The target is a ClpS core domain from an uncultured Caudovirales phage, a protein related to adaptors that deliver substrates for degradation. The site in question spans a helical surface and the edge of the neighboring β-sheet, and the binder is a nanobody of 123 residues. All structures and binding outcomes here come from computation, not from experiment.

Target sequence: MPEIETIVEKETETVQNIKEPEKYQVIFVNDNFTPMEFVVEALMAIFHHTKAAAEKIMIDIHEKGKGTAGVFFYEIAEQKALETTHLARSKGHPLNVEIETV

Starting nanobody: QVQLVESGGGLVQAGGSLRLSCAASGSLSRIFIMGWYRQAPGKERELVAAILDNGETDYADSVKGRFTISRDNAKNTVYLQMNSLKPEDTAVYYCNFVTILSGPRRRTFKDYWGKGTPVTVSS

In silico complex, binder last:
Amino acid sequence: MPEIETIVEKETETVQNIKEPEKYQVIFVNDNFTPMEFVVEALMAIFHHTKAAAEKIMIDIHEKGKGTAGVFFYEIAEQKALETTHLARSKGHPLNVEIETV
Amino acid sequence: QVQLVESGGGLVQAGGSLRLSCAASGSLSRIFIMGWYRQAPGKERELVAAILDNGETDYADSVKGRFTISRDNAKNTVYLQMNSLKPEDTAVYYCNFVTILSGPRRRTFKDYWGKGTPVTVSS
């Protein structure tokens, strides 16, 4: 079942099947070494946020210790988390990325 | 307590070849990314090559066409075939594995790093 990936604010009630596939949030965990500019770049390039949205998420990560980069079905969440981790390590950044059920 | 063990480094003449390998000394579940990084004296660590569990590869521009990464999933081992070596390839080479640790609601990506194997390419 194809679905448009979106940032999840609240759960939706559009269930059409007996069992709805679970969605997963991709979470960036703040650290003292990963540049804020990298976080914004990753949110734009990998998660397709506008610059303004990415900056807001980056501020949330910094202030709250972690923040949600996006919400997807598992396979896509996994792929984006892996892409982010690889990009971070290739630039020497220790950014930690988690996947959590919504 | 998982340790990554590199082997195959050493001294080689320019134009020569080396094959690096790296294996986990403990049990790891699913390994999503296996990679090689290098660090020359006075420089930052840089990506050399990575291979994903789907076979997709990523190479630094400086090594494309000369180096080949491969993995053996059954042995949890990654290889780097280094051909046409140049003095600029002199560095300590580190392997890196990225795996996932699964909990009831949360999955966490975790890195493992080797201690490094020195490679010296003499002119």
């Amino acid at each position: 079942m194809p679905e448009i990936e979106t940032i999840v604010e609240k759960e939706t009630e559009t269930v059409q099947n007996i069992k709805e596939p679970e969605k997963y949030q991709v979470i960036f965990v703040n650290d003292n070494f990963t540049p804020m500019e990298f976080v914004v770049e990753a949110l734009m390039a990998i998660f397709h946020h506008t610059k303004a949205a990415a900056e807001k998420i980056m501020i949330d990560i910094h202030e709250k210790g972690k923040g949600t980069a996006g919400v997807f079905f598992y396979e896509i969440a996994e792929q984006k988390a892996l892409e982010t981790t690889h990009l971070a390590r290739s630039k020497g950044h220790p950014l930690n990325v988690e996947i959590e059920t919504v | 307590q998982v340790q990554l063990v590199e082997s195959g480094g050493g001294l080689v003449q320019a134009g020569g070849s080396l094959r690096l390998s790296c294996a986990a000394s403990g049990s790891l579940s699913r390994i999503f990314i296996m990679g090689w990084y290098r660090q020359a004296p006075g420089k930052e660590r840089e990506l050399v090559a990575a291979i994903l569990d789907n076979g997709e590869t990523d190479y630094a521009d400086s090594v494309k066409g000369r180096f080949t990464i491969s993995r053996d999933n059954a042995k949890n081992t990654v290889y780097l075939q280094m051909n046409s070596l140049k003095p600029e390839d002199t560095a300590v080479y580190y392997c890196n594995f990225v795996t996932i640790l699964s909990g009831p609601r949360r999955r966490t990506f975790k890195d493992y790093w080797g201690k490094g194997t020195p490679v010296t390419v003499s002119s």

Residues are numbered sequentially along each chain, not by an antibody scheme, and substitutions are always in the nanobody. The target's helical surface presents Y74, E78, A81, L82, T85, H86, R89 and S90, while its strands contribute Y24 and V97 through T101. In the starting design, CDR1, CDR2 and part of the framework meet the helical surface, and CDR3 runs along the strand.

The first round tests I33M/V98I/R105S. The nanobody's I33 rests on target H86, its V98 grazes target T85, and its R105 pairs with target T101 backbone to backbone. Predicted affinity is much lower. M33 keeps its contact, I98 presses on T85, and S105 adds contacts with T101. Nearby, binder F109 loses target I99, which may signal a shifted CDR3, but the contacts do not readily explain so large a loss.

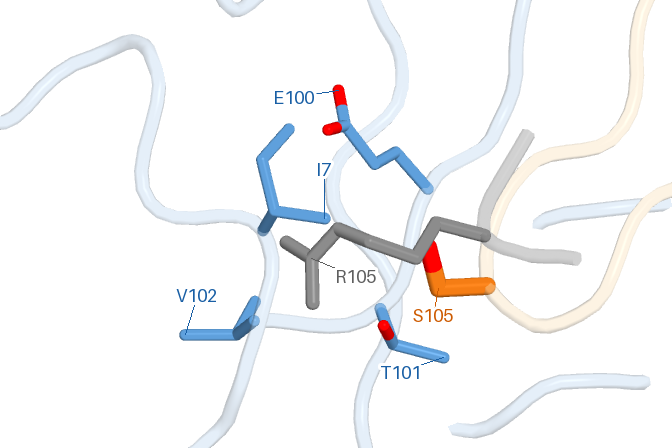
R105S beside target E100, T101 and V102, with the old side chain gray, the new one orange and target residues blue. Each close-up shows one of several predicted models, with close polar atoms joined by dashes; some don't hold up in repeat predictions, and the text doesn't count them.

The starting design remains the current lead and receives D58T/R105H/D111Y. Besides R105, this alters D58, which hydrogen-bonds to target H86, and D111, which forms a salt bridge with target R89. The combination is predicted to be very harmful, and no reliable pose emerges. Removing both carboxylates plausibly strips away polar anchors on the helix.

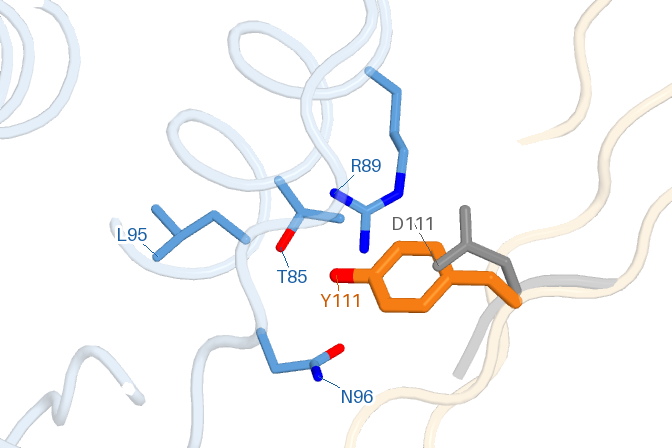
D111Y laid onto the earlier design's pose, near target T85 and R89.

In F32Y/R106D/F109Y, F32 starts against target E78 and L82, R106 bridges to target E98 and E100, and F109 lies on target A81, L82 and I99. The variant is a far poorer predicted binder, with no dependable placement. Aspartate would face acidic partners, and tyrosine at 109 would bring a hydroxyl into nonpolar surroundings. Either could be costly.

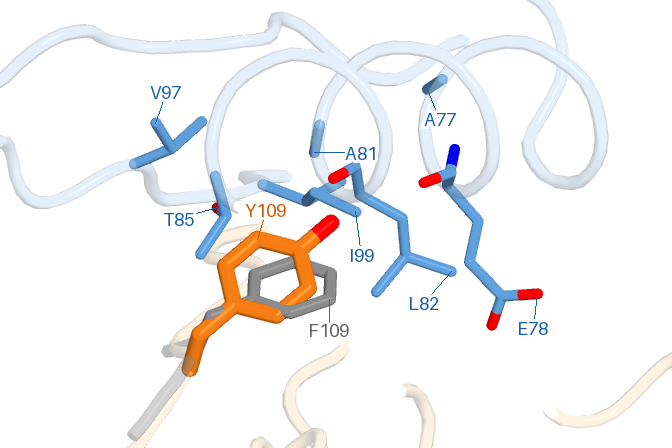
F109Y laid onto the earlier design's pose, among target A81, L82 and I99.

F32L/R105G/R107G trims the phenylalanine on target E78 and L82 and removes two arginine side chains. R105 and R107 pair through their backbones with target T101 and I99, and R107 also leans on target Y74. The set is predicted to strengthen binding and becomes the current lead. Both glycines keep the pairing, L32 retains L82, and binder F109 gains a backbone hydrogen bond to target V97. Shedding bulk may let CDR3 settle further along the strand.

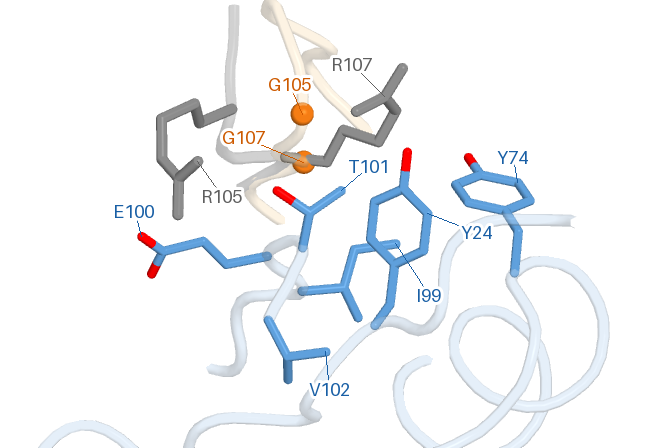
R105G and R107G beside target Y74, I99 and T101.

L32F/G105R/G107F restores two original residues and places a ring at 107. In the current lead, L32 touches target L82 and the glycines make only backbone bonds. Predicted affinity is essentially unchanged, so the lead stays. F107 lies on target Y74 and I99, while the bond to target V97 disappears. This variant differs from the starting design only at 107, which suggests that losing that arginine accounts for much of the previous gain and that glycine itself is not required.

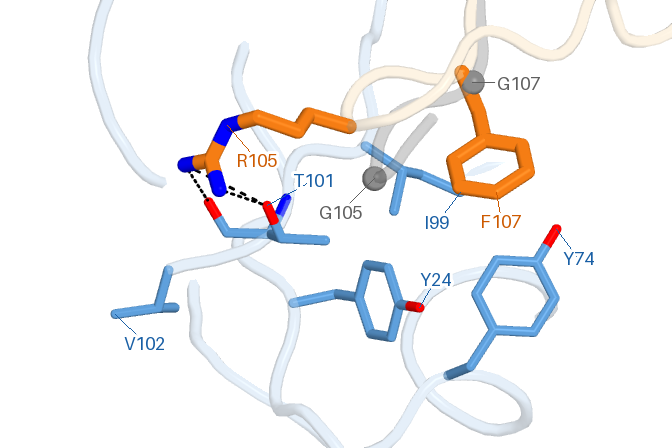
G105R and G107F near target Y74, I99 and T101.

Next comes I100N/F109R/D111E. Binder I100 skims target Y74, E78 and I99, F109 covers target A81 and L82, and D111 pairs with target R89. The result is computed to be strongly unfavorable, and the pose is uncertain. A charge in the nonpolar seat at 109 is a likely cause, though the other substitutions may contribute.

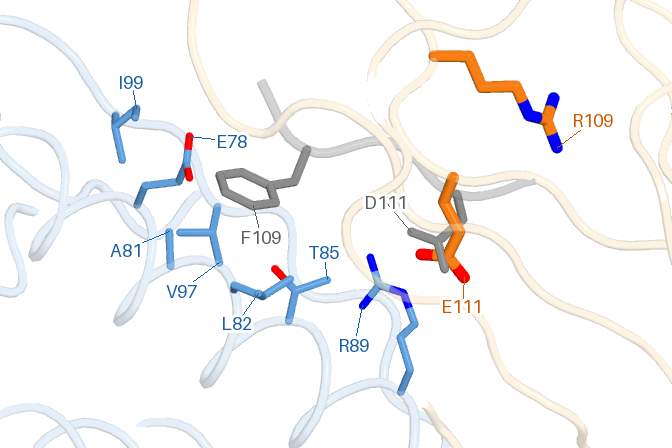
F109R and D111E laid onto the earlier design's pose, near target A81, L82 and R89.

I33M/F109L exchanges hydrophobic residues on the helix, where I33 touches target L82 and H86, and F109 touches target A81 and L82. This pair is predicted to be helpful and is carried forward. M33 keeps both partners. L109 keeps A81 and the backbone bond to target V97 but releases L82, which binder V98 now contacts, while binder L32 reaches target E78. A smaller residue at 109 may let its neighbors close in, although methionine's share cannot be separated.

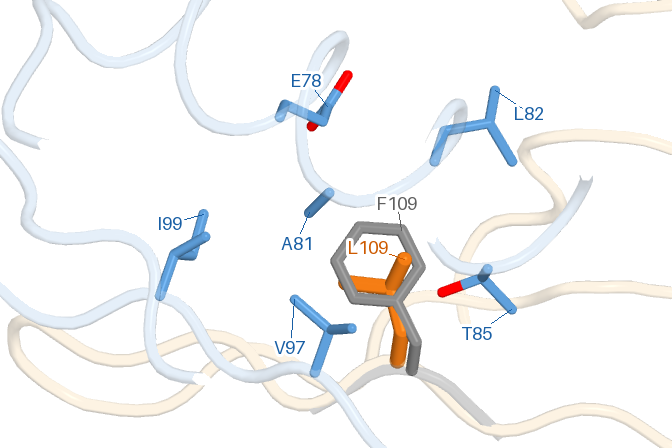
F109L among target A81, L82 and V97.

D58R/I100V/L109N alters the current lead's hydrogen bond to target H86 and its packing on target I99 and A81, respectively. The substitutions are predicted to weaken binding severely, leaving no trustworthy pose. Asparagine is close to leucine in size but polar, so it probably suits the nonpolar patch poorly. Arginine also cannot accept a hydrogen bond as aspartate does.

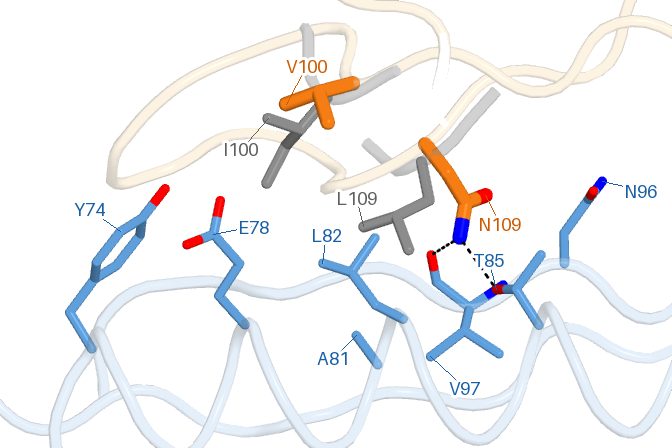
L109N and I100V near target E78, A81, L82 and V97.

G105S/R106Y/G107V rewrites the stretch in which the glycines bond to target T101 and I99 and R106 bridges to target E98 and E100. Predicted affinity falls sharply. The backbone bonds survive and V107 adds packing on I99, but Y106 merely rests against E100. The lost salt bridges are the most evident explanation, suggesting that strand pairing alone is insufficient.

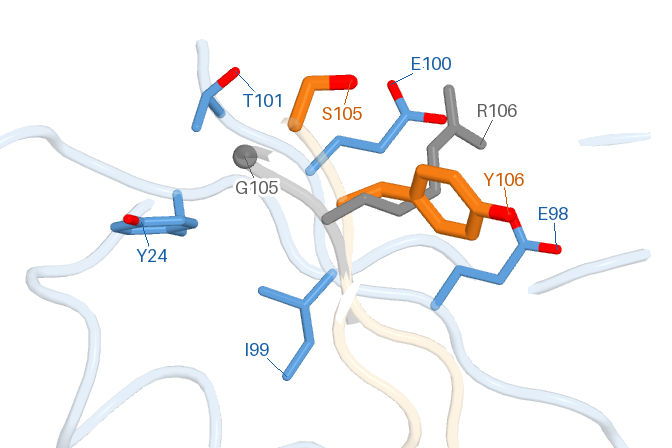
R106Y and G105S along target E98, E100 and T101.

I100L/L109Y/D111E changes the residues that meet target I99, A81 and R89, in that order. The outcome is predicted to be highly harmful, and the complex cannot be placed with confidence. Tyrosine may be too large and polar for 109, and glutamate, though it keeps the charge at 111, may have the wrong reach.

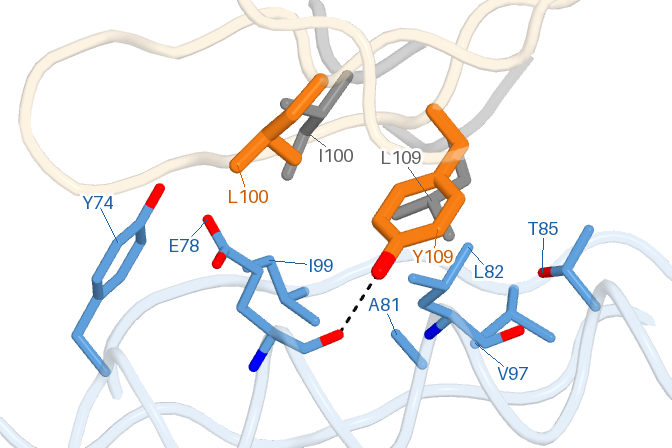
L109Y and I100L near target A81, L82 and I99.

L32F/G105Y/L109Y puts aromatic rings where L32 meets target E78 and L82, G105 bonds to target T101, and L109 meets target A81. This design is a much poorer predicted binder, again without a credible pose. Phenylalanine at 32 was compatible with earlier poses, whereas every variant so far with tyrosine at 109 has lacked one, so suspicion falls chiefly there.

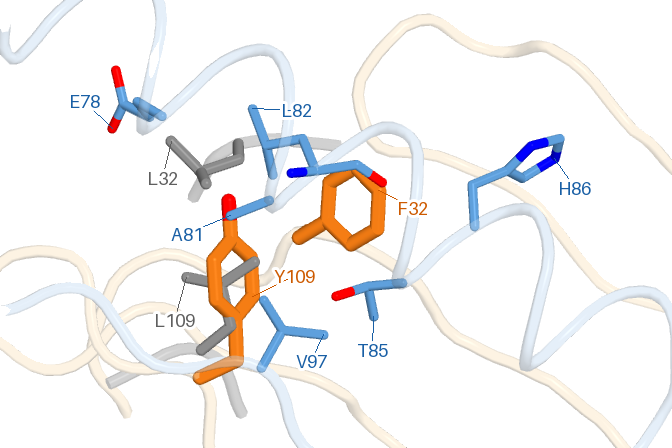
L109Y and L32F beside target E78, A81 and L82.

In M33H/D58N/G105K, the outgoing M33 lies on target L82 and H86, D58 hydrogen-bonds to that histidine, and G105 pairs with target T101. The change is computed to be very unfavorable. K105 keeps the pairing, but H33 touches only L82 and N58 has no lasting partner. Losing hold of H86 from both positions is the probable cost.

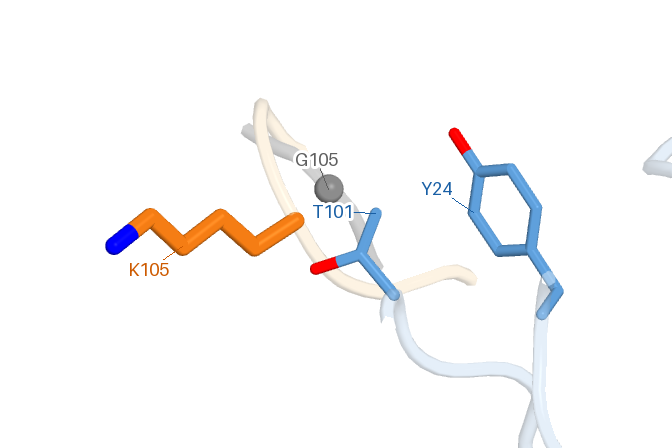
G105K near target Y24 and T101.

L52F/G107D enlarges a CDR2 residue that rests on target L82 and adds a side chain to the glycine paired with target I99. The pair is predicted to be harmless but brings no gain, and is not retained. F52 extends to target H86, and D107 hydrogen-bonds to target Y74 while preserving the pairing. Binder M33 loses L82, so the gains and losses may cancel.

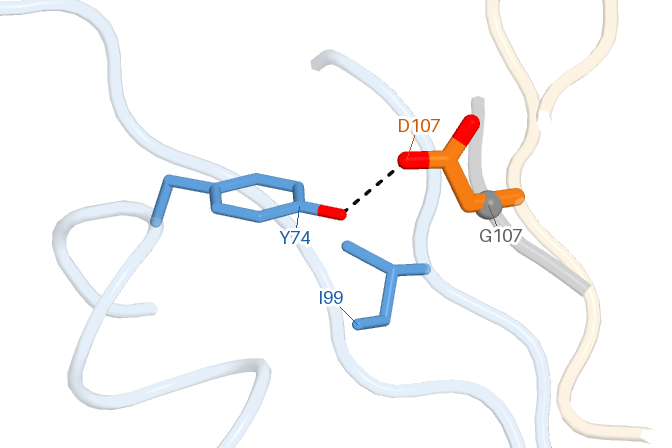
G107D beside target Y74 and I99.

L52Y/S102L/L109F replaces L52 on target L82, S102 at the fringe of target Y74, and L109 on target A81. Predicted affinity is far lower. Y52 stays on L82, L102 packs against Y74, and F109 spreads over target E78, A81, L82 and I99. However, the backbone bond to target V97 and the bond from binder D58 to target H86 both vanish. The extra bulk may displace these interactions.

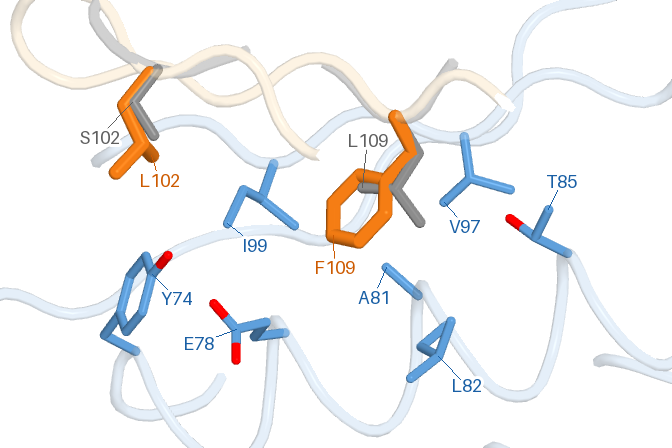
L109F and S102L near target Y74, A81, L82 and I99.

D53I/T99V/T108V makes three polar residues nonpolar. Binder D53 and T99 have no persistent target contact, and T108 only brushes target V97 and E98. The variant is a better predicted binder and takes over as the current lead. V108 packs on E98, and framework Y37 gains a hydrogen bond to the backbone of target S90. I53 and V99 still make no steady contact, so any benefit from them is presumably indirect, perhaps through loop shape.

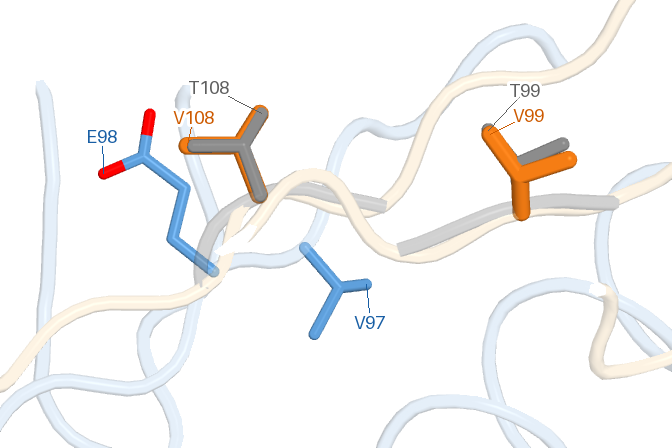
T108V and T99V with target V97 and E98.

E56R/S102K/V108I follows. E56 has no stable partner, S102 lies just within reach of target Y74, and V108 rests on target E98. Predicted binding is about the same, and the lead is kept. R56 grazes target H86, K102 hydrogen-bonds to Y74, and I108 packs as valine did. These positions appear tolerant, and another bond to Y74 again brings no net gain.

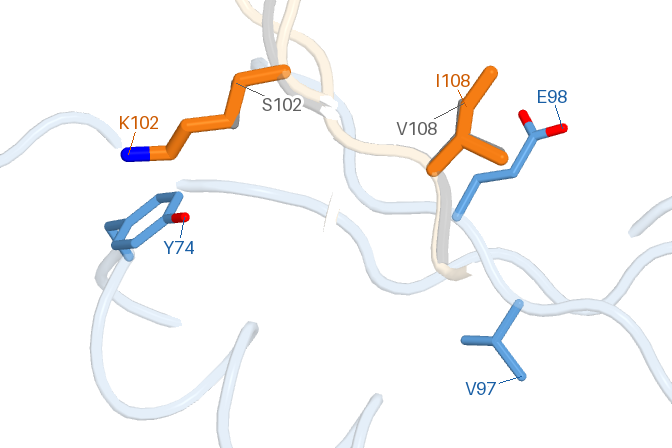
V108I and S102K near target Y74, V97 and E98.

D58N/I100T/G107L affects the hydrogen bond to target H86 and both the packing and the backbone pairing at target I99. It is predicted to weaken binding greatly. L107 keeps the pairing and reaches target Y74, but N58 hardly meets H86, T100 loses contact, and binder Y37 loses its bond to target S90. Asparagine has now twice failed to hold the histidine, suggesting that the charge at 58 matters.

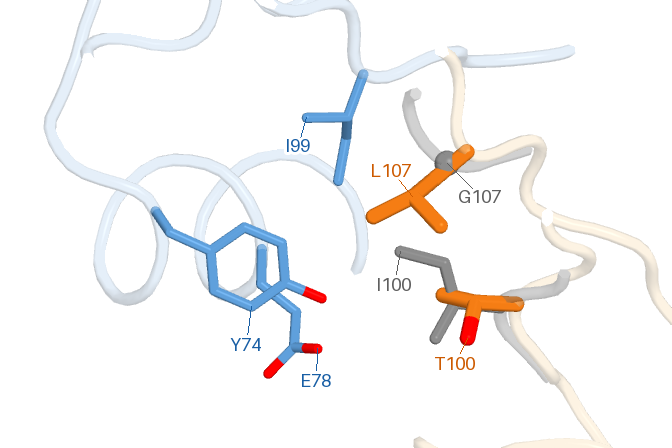
G107L and I100T near target Y74, E78 and I99.

In I100L/G105Y/V108I, the original residues contact target I99, T101 and E98, respectively. The set is computed to be unfavorable. I108 keeps its contact, but L100 only skims the surface, Y105 leaves T101, and binder R106 loses its salt bridge to E98. Since V108I was tolerated earlier, the substitutions at 100 and 105 more likely loosen the loop from the strand.

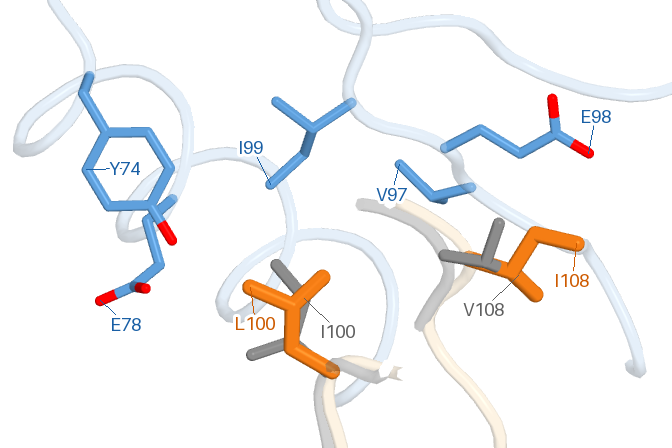
I100L and V108I near target V97, E98 and I99.

L32K/A50L/G107N changes L32 on target E78 and L82, A50 at the margin of target H86, and G107 opposite target I99. Predicted affinity drops steeply. K32 forms a salt bridge with E78, L50 packs on H86, and N107 bonds to target Y74, yet binder Y37 loses target S90 and binder L47 loses H86. The larger residue at 50 may wedge the framework away from the helix.

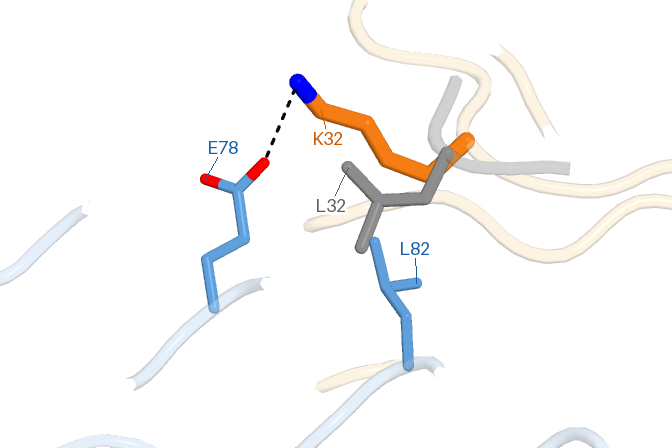
L32K beside target E78 and L82.

The best design overall carries F32L/I33M/D53I/T99V/R105G/R107G/T108V/F109L. It is a far better predicted binder than the starting nanobody, and its interface is modelled with confidence.

Final nanobody: QVQLVESGGGLVQAGGSLRLSCAASGSLSRILMMGWYRQAPGKERELVAAILINGETDYADSVKGRFTISRDNAKNTVYLQMNSLKPEDTAVYYCNFVVILSGPGRGVLKDYWGKGTPVTVSS

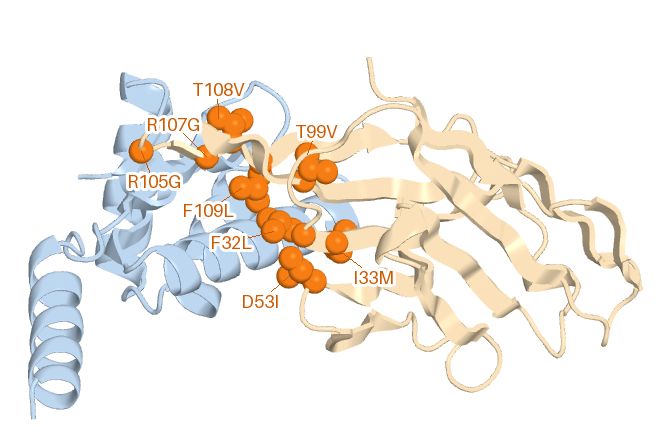
The whole final complex, with the target pale blue, the nanobody pale orange and side chains that differ from the start as orange spheres.

For this target, the predictions favor a CDR3 that pairs through its backbone at 105, 107 and 109 with target T101, I99 and V97. Glycine suffices at 105 and 107, and 107 also tolerates phenylalanine or aspartate, both apparently preferable to the original arginine. Along the same strand, the favored residues are arginine at 106, facing the target's glutamates, isoleucine at 100, and valine or isoleucine at 108.

On the helix, they favor moderate nonpolar side chains: the nanobody's L32, M33, L52, V98 and L109 cover the surface around target A81, L82 and H86. Polar anchors surround this patch, with binder R30 on target E78, D58 on H86 and D111 on R89, while framework Y37 and L47 close against target S90.

The predictions argue against polar or charged residues at 109, replacement of the nanobody's D58, I100, R106 or D111, and bulk that costs existing hydrogen bonds. Because substitutions came in groups, these cautions rest on recurring patterns rather than isolated tests. Across the rounds, added contacts do little for predicted affinity when the strand pairing or the polar anchors give way.